Student: The target is an Rni-like superfamily protein from Anaeramoeba flamelloides.

Target sequence: MGMVIDELSQRQKEEFKNDLQRLILNDQTFTVLTLNYQIGDEEMQALSESLKINQTLTYLCFPQKRIGTKSMQALGEALKVNQTLTHLFLNNRIGTEGMQALGEALKVNQTLTQLELSRNEIGDAAM

Starting minibinder: SDKNNFLNLIELYSESDEREREFVKRALRSLGKNLPKEEMRKISREYIKDKRIRKIALEAVREL

In silico complex, binder last:
């Protein structure tokens, strides 16, 4: 029983677009983003590009059940550049290649202070 | 919106174990810099229809 495309309600699609715009515009009040719904690789790429520009978001939470390799690679590239995100929640199953991408990003990122990987059981040891 | 971020954090909180809930509380405190607790309570009562989840939300806000 995976998520299907139509589980992104019209409301969720609009909220995602608005969230991206707030990130790109550096909305100073937009400090926390939680994505409680499954997004695809294209959406994750768009989010990654906005994070490379954004200087206001400090908490990003992905409680999705899975994050694929391409999406983790995109997030990793954003983390290599973003210098304002301090807390990242990834309560998801992440494959080996995704964990490698995260690990490479963390070698160069100097601003992330807390990483929650509770259900991956790979947490801090992924380095 | 801040309302939707609050609701999303509460949904995450309701599904989280104790360690994960500590992370979520920190996120709620950060959101609280721009969304006062009184508004969080109002949102909880107005928009969370499941009584169990609403009680969880109000308890989480009380602990902030």
């Amino acid at each position: 029983m995976g998520m299907v495309i139509d589980e992104l309600s019209q409301r969720q699609k609009e909220e995602f677009k608005n969230d991206l715009q707030r990130l790109i515009l550096n909305d100073q009040t937009f400090t926390v983003l939680t994505l409680n719904y499954q997004i695809g690789d294209e959406e994750m790429q768009a989010l990654s590009e906005s994070l490379k520009i954004n200087q206001t978001l400090t908490y990003l939470c992905f409680p999705q059940k899975r994050i694929g390799t391409k999406s983790m690679q995109a997030l990793g590239e954003a983390l290599k550049v973003n210098q304002t995100l301090t807390h990242l929640f990834l309560n998801n199953r992440i494959g080996t290649e995704g964990m490698q991408a995260l690990g490479e990003a963390l070698k160069v990122n100097q601003t992330l202070t807390q990483l929650e990987l509770s259900r991956n059981e790979i947490g801090d040891a992924a380095m | 919106s801040d309302k939707n971020n609050f609701l999303n954090l509460i949904e995450l909180y309701s599904e989280s174990d104790e360690r994960e809930r500590e992370f979520v509380k920190r996120a709620l405190r950060s959101l609280g810099k721009n969304l006062p607790k009184e508004e969080m309570r109002k949102i909880s009562r107005e928009y969370i229809k499941d009584k169990r989840i609403r009680k969880i939300a109000l308890e989480a806000v009380r602990e902030l």

Tutor: Every structure and binding effect here is predicted, not measured.

Student: What happens in the first trial, p.Leu9Ile/p.Arg19Tyr/p.Asn34Leu?

Tutor: Binder Leu9 grazes target Val32, Thr34 and Cys61, Arg19 forms a salt bridge with target Glu116, and Asn34 rests on target Thr29. The variant is far less likely to bind, by the model, and has no reliable placement. Losing the salt bridge may matter, but the swaps cannot be judged separately.

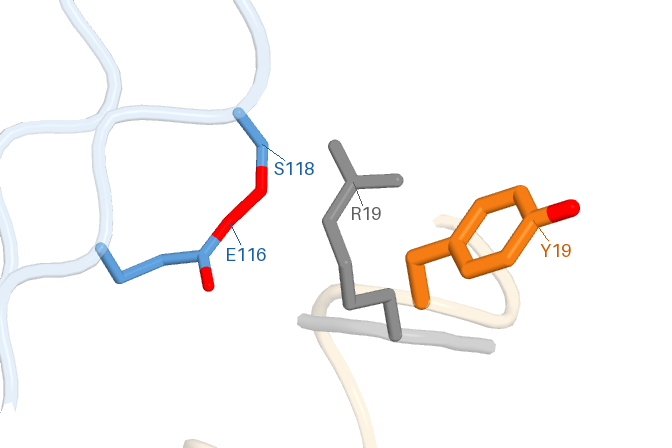
p.Arg19Tyr overlaid on the earlier pose, with the old side chain gray, the new one orange, and target Glu116 and Ser118 blue. In every panel, a dashed line is a polar contact in that particular model; a bond that most other predictions lack is treated as absent in the text.

Student: What about p.Ala27Ser?

Tutor: Ala27, in binder helix 2, lies against target Tyr59. Predicted affinity falls sharply, and no convincing complex emerges. A hydroxyl may be costly to bury against that ring.

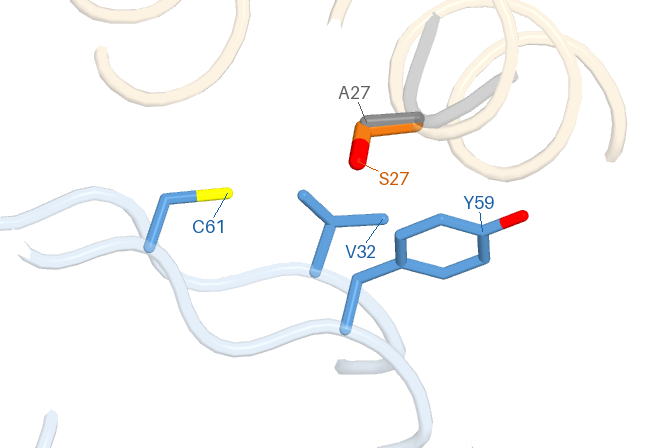
p.Ala27Ser overlaid on the earlier pose, near target Val32, Tyr59 and Cys61.

Student: And p.Leu31Arg, a turn further along?

Tutor: Binder Leu31 sits against target Val32. The swap underperforms badly in silico, leaving the binding mode uncertain. A charged group probably makes a poor partner for hydrophobic valine.

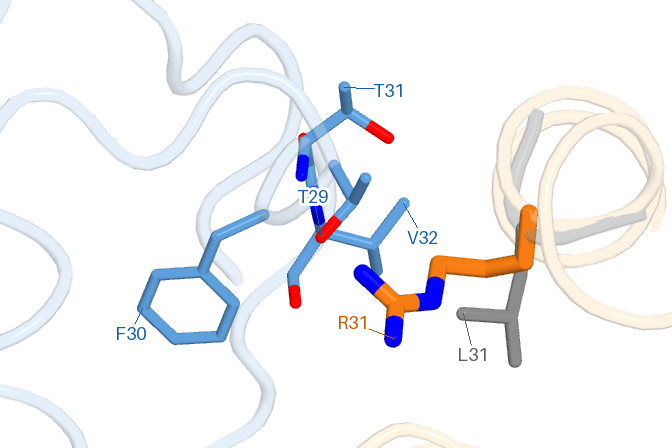
p.Leu31Arg overlaid on the earlier pose, beside target Thr29, Phe30, Thr31 and Val32.

Student: How does p.Phe23Leu fare?

Tutor: Phe23 reaches from binder helix 2 across the target's strands, touching Tyr59, His87, Leu88, Phe89, Gln114 and Glu116. The variant is predicted to bind much more weakly and cannot be placed with confidence. Leucine presumably cannot cover the surface that the broad, flat ring does.

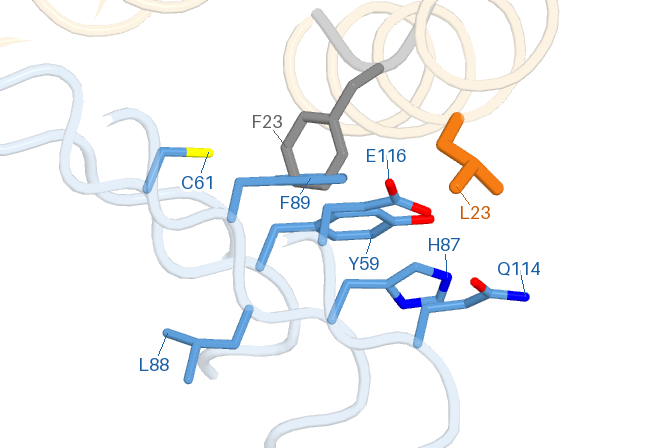
p.Phe23Leu among target Tyr59, His87, Phe89 and Gln114.

Student: What does p.Asn5His/p.Leu9Tyr/p.Glu15Gln do to binder helix 1?

Tutor: Binder Asn5 hydrogen-bonds to the target backbone at Val32 and Thr34. Binder Leu9 skims those residues and target Cys61, while binder Glu15 brushes target Arg119. Predicted affinity drops steeply, with no dependable pose. Two new rings might crowd the target strand, though no swap is isolated.

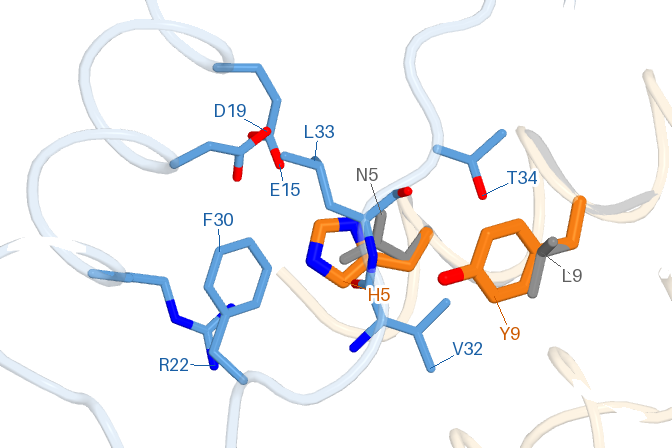
p.Asn5His/p.Leu9Tyr overlaid on the earlier pose, near target Phe30, Val32, Leu33 and Thr34.

Student: And p.Glu11Leu/p.Glu15Gln/p.Glu20Ile?

Tutor: On the binder, Glu11 hydrogen-bonds to target Asn36, Glu15 brushes target Arg119, and Glu20 lies on target Phe89, near the target's similarly charged Glu116. By the model, binding is far less likely, and the arrangement is unresolved. Lost polar interactions may outweigh any relief of repulsion. The starting design remains the running best.

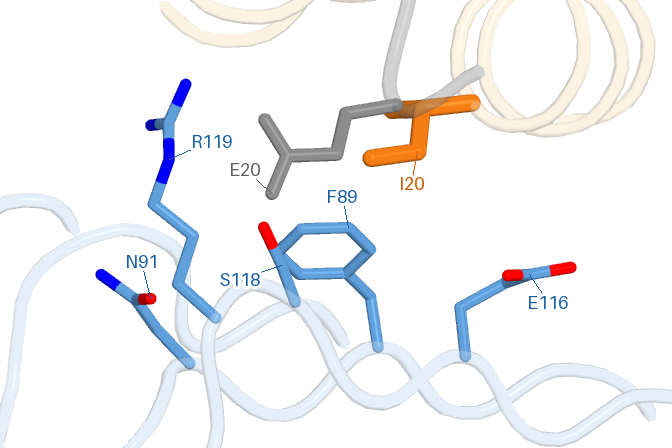
p.Glu20Ile beside target Phe89, Glu116 and Ser118.

Student: What comes of p.Arg26Lys?

Tutor: Arg26, in binder helix 2, leans on target Tyr59 and hydrogen-bonds to target Gln114. Predicted affinity rises, making this the running best. Lysine keeps both contacts, while binder Ser1 loses its backbone hydrogen bond to target Glu15. The contacts do not explain the gain.

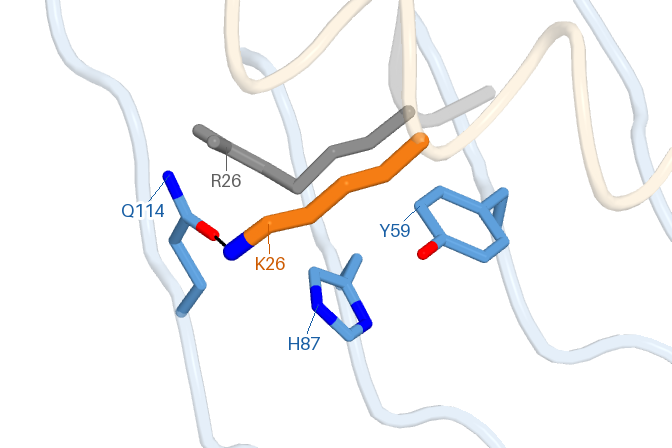
p.Arg26Lys with target Tyr59, His87 and Gln114.

Student: With Lys26 in place, what about p.Leu31Met?

Tutor: Binder Leu31 now only grazes target Val32. The variant outperforms the running best in silico and replaces it. Methionine settles against Val32, perhaps because its flexible hydrophobic chain reaches further. Binder Leu12 gains contact with target Thr34 and Pro63, and binder Asn5 meets target Phe30 but loses its bond to the Val32 backbone.

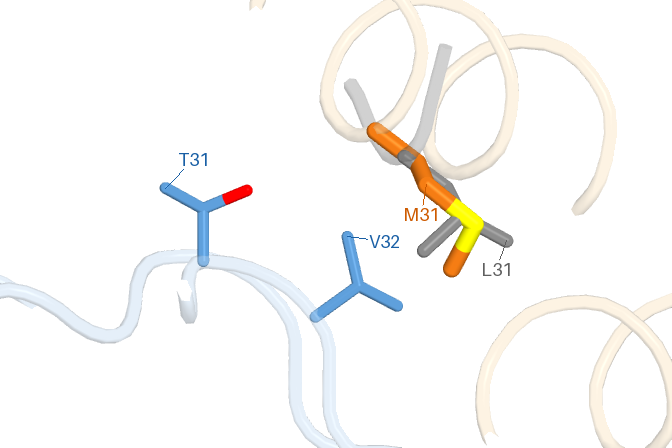
p.Leu31Met next to target Thr31 and Val32.

Student: How does p.Phe23Leu behave on this background?

Tutor: Binder Phe23 still covers the same target patch, including Tyr59, His87 and Phe89. Again predicted affinity plunges, and no credible complex forms. The repeat strengthens the inference that this patch needs a large ring.

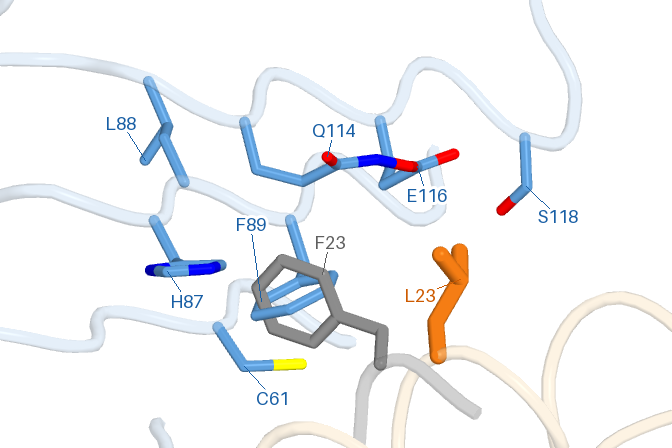
p.Phe23Leu facing target His87, Leu88, Phe89 and Glu116.

Student: And p.Ala27Gly?

Tutor: Binder Ala27 nestles against target Val32 and Tyr59. The glycine variant is predicted to bind far more weakly. It hardly reaches either residue, and binder Asn5 and Leu9 lose their packing with target Phe30 and Val32, respectively. Considering serine too, alanine probably supplies both a snug nonpolar fit and helix stability.

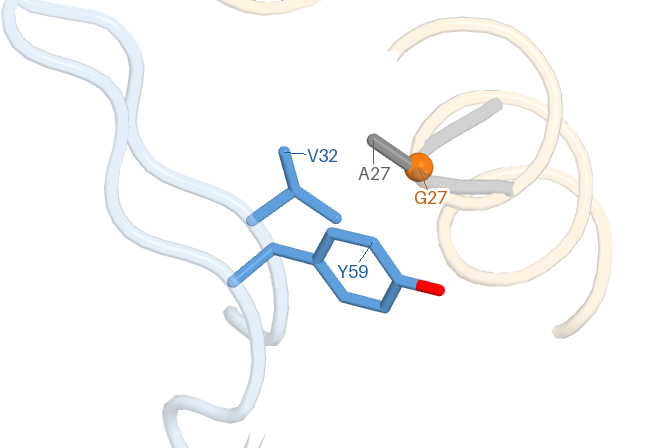
p.Ala27Gly beside target Val32 and Tyr59.

Student: What does p.Asn5Gln do?

Tutor: In the running best, binder Asn5 touches target Phe30. With glutamine the design is predicted to bind more tightly, so the swap is kept. Gln5 retains that contact, adds target Leu33, and hydrogen-bonds to target Asp19 and the Thr34 backbone, although binder Leu12 loses its packing against Thr34. The extra methylene plausibly brings the amide within reach of both partners.

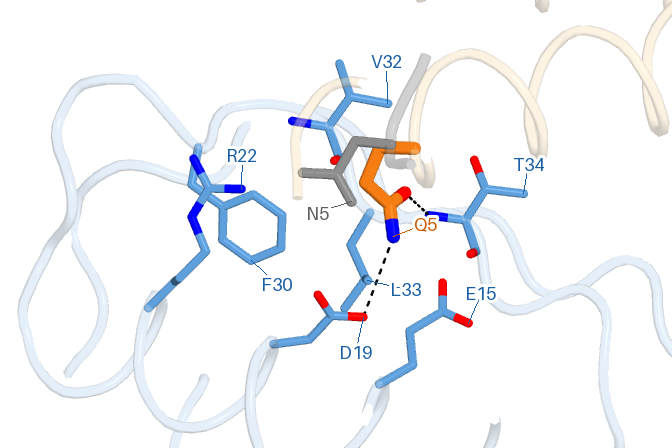
p.Asn5Gln among target Asp19, Phe30, Leu33 and Thr34.

Student: How about p.Arg62Lys?

Tutor: Arg62, in binder helix 4, has no lasting contact with the target. Predicted affinity is essentially unchanged, probably because lysine has none either. The swap is not carried forward.

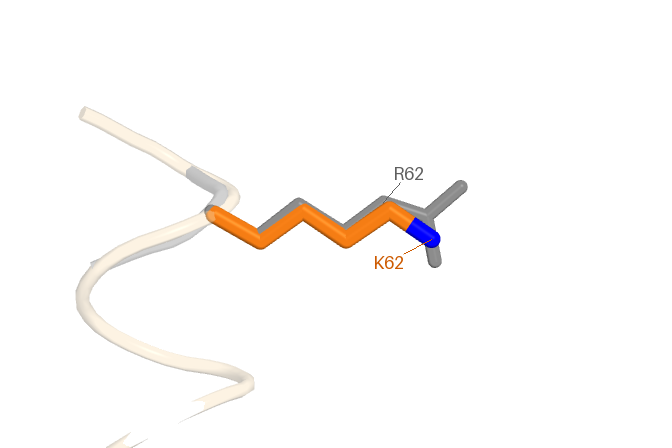
p.Arg62Lys, with no target residue near enough to draw.

Student: And p.Glu11Lys/p.Ser16Thr/p.Lys26Trp?

Tutor: Binder Glu11 hydrogen-bonds to target Asn36, and Ser16, in a binder loop, skims target Asn120. Binder Lys26 engages target Tyr59 and Gln114. This combination greatly underperforms in silico and yields no trustworthy pose. Charge reversal at 11 or bulk at 26 could disrupt hydrogen bonding, but the trial cannot assign blame.

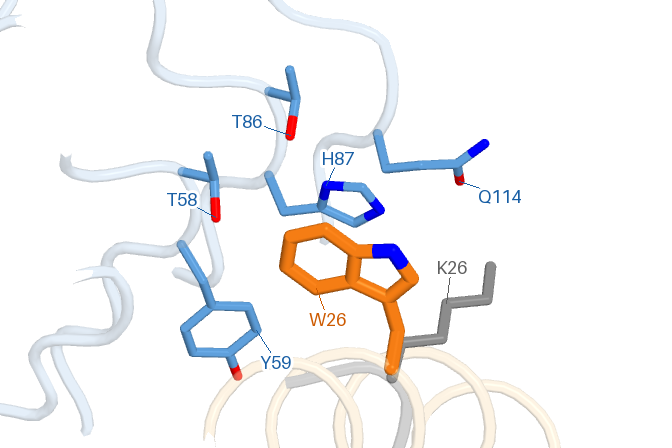
p.Lys26Trp near target Thr58, Tyr59, His87 and Gln114.

Student: What happens with p.Leu12Phe?

Tutor: Leu12, in binder helix 1, fits against target Cys61, Pro63 and Phe89. Predicted affinity falls. Phenylalanine keeps those partners and adds target Thr34, but hydrogen bonds vanish between binder Glu20 and target Ser118, and between binder Ser30 and target Thr31. The larger ring may nudge helix 2 out of position.

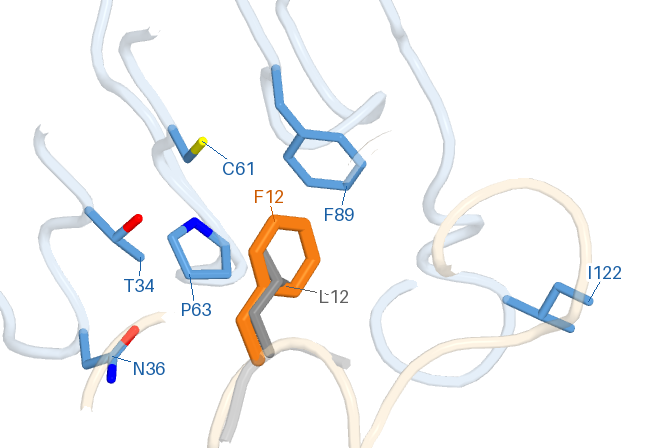
p.Leu12Phe with target Thr34, Cys61, Pro63 and Phe89.

Student: What about p.Glu46Lys?

Tutor: Glu46, in binder helix 3, makes no persistent target contact. The variant is about as likely to bind, by the model, and the running best stands. Lysine also stays clear of the target, so this charge seems to matter little.

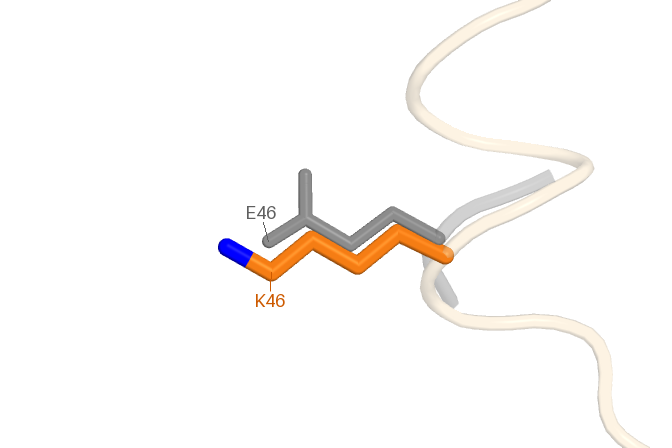
p.Glu46Lys, with no target residue within drawing range.

Student: How does p.Glu22Lys/p.Ser30Glu/p.Glu38Lys fare?

Tutor: Binder Ser30 hydrogen-bonds to target Thr31 and touches target Tyr59, while Glu22 and Glu38, in binder helices 2 and 3, have no regular target partners. Predicted affinity rises, and all three swaps join the running best. Glu30 hydrogen-bonds to target Thr31 and Thr58 and lies against Thr31, Val32 and Tyr59. Neither lysine engages the target.

Elsewhere, binder Asn4 and Leu12 gain packing with target Glu15 and Thr34, respectively, binder Leu9 eases off target Val32, and binder Arg19 nears the similarly charged target Arg119. Glutamate's reach is a plausible explanation, but the lysines could contribute too.

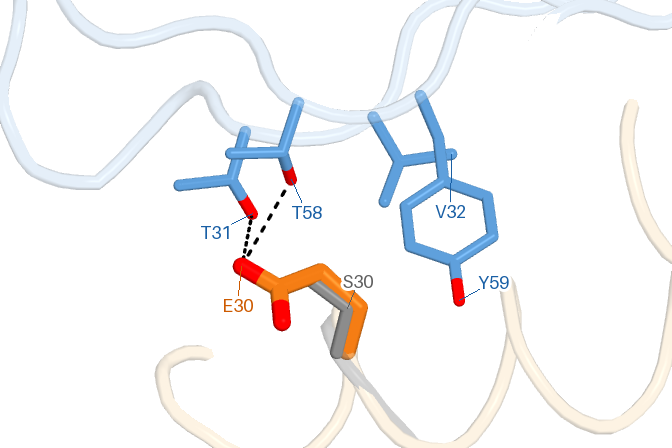
p.Ser30Glu among target Thr31, Val32, Thr58 and Tyr59.

Student: And p.Leu9Tyr by itself?

Tutor: Binder Leu9 makes only glancing contact with target Val32, Thr34 and Cys61. The variant is predicted to bind more weakly. Tyrosine presses against all of them and target Leu33, whose backbone it hydrogen-bonds, and binder Phe23 gains target Cys61. However, binder Gln5 loses target Asp19 and Phe30, and binder Asn4 loses its packing with target Glu15. Filling this space apparently displaces the start of helix 1.

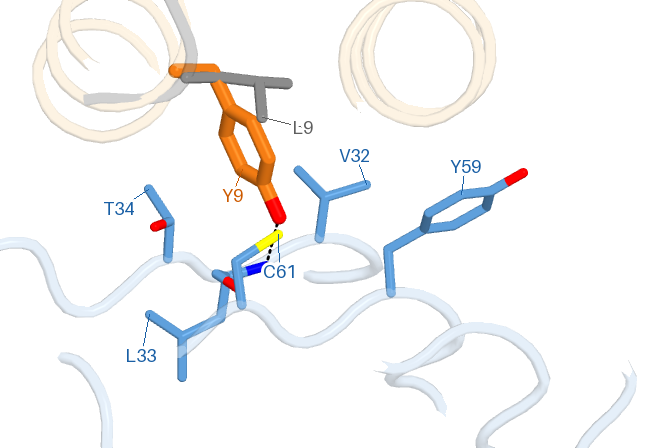
p.Leu9Tyr against target Val32, Leu33, Thr34 and Cys61.

Student: What does p.Asp2Glu/p.Glu15Pro/p.Glu30Tyr do?

Tutor: Binder Asp2 forms a salt bridge with target Arg22, binder Glu15 grazes target Asn120, and binder Glu30 bonds to target Thr31 and Thr58. Binding becomes far less likely, by the model, with no well-defined complex. Proline could distort helix 1, or tyrosine could forfeit the threonine bonds, but their effects are inseparable here.

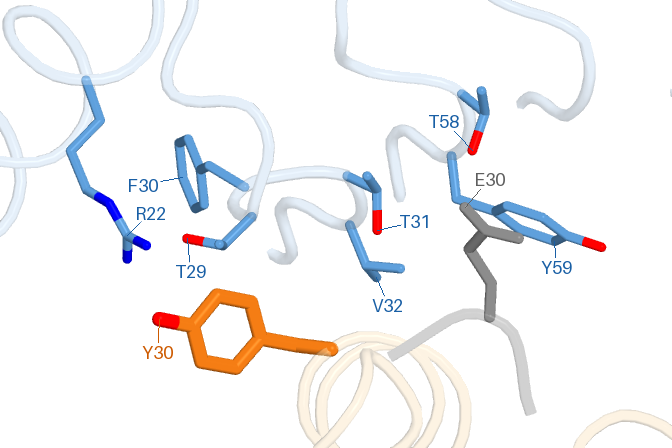
p.Glu30Tyr overlaid on the earlier pose, near target Thr31, Val32, Thr58 and Tyr59.

Student: Which design is best overall?

Tutor: The one carrying p.Asn5Gln/p.Glu22Lys/p.Arg26Lys/p.Ser30Glu/p.Leu31Met/p.Glu38Lys. It far outperforms the start in silico, and its interface is predicted with confidence.

Final sequence: SDKNQFLNLIELYSESDERERKFVKKALREMGKNLPKKEMRKISREYIKDKRIRKIALEAVREL

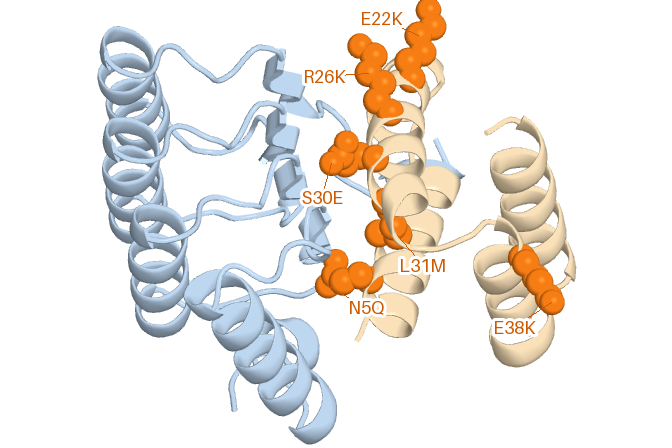
The whole final complex, with the target pale blue, the binder pale orange, and side chains that differ from the start as orange spheres.

Student: So what does this target want from a binder?

Tutor: The predictions favor two helices laid across its strands, with a closely fitted nonpolar center. On the binder, that means aromatic Phe23 over the target patch around His87 and Phe89, small Ala27 against target Tyr59, flexible Met31 on target Val32, and leucines at 9 and 12.

Around that center, they favor polar side chains long enough to reach their partners: Gln5 for target Asp19 and the Thr34 backbone, Lys26 for target Gln114, and probably Glu30 for target Thr31 and Thr58. Binder Asp2, Glu11, Arg19 and Glu20 look worth keeping for their salt bridges and hydrogen bonds, though they are only ever swapped in combinations. Binder Asn8 also bonds to the target but is untested, and the swaps at noncontacting positions 46 and 62 make little difference.

The predictions argue against shrinking Phe23 to leucine, putting serine or glycine at 27, placing arginine at 31, or adding aromatic bulk at 9 or 12, where new local contacts come with the loss of hydrogen bonds elsewhere.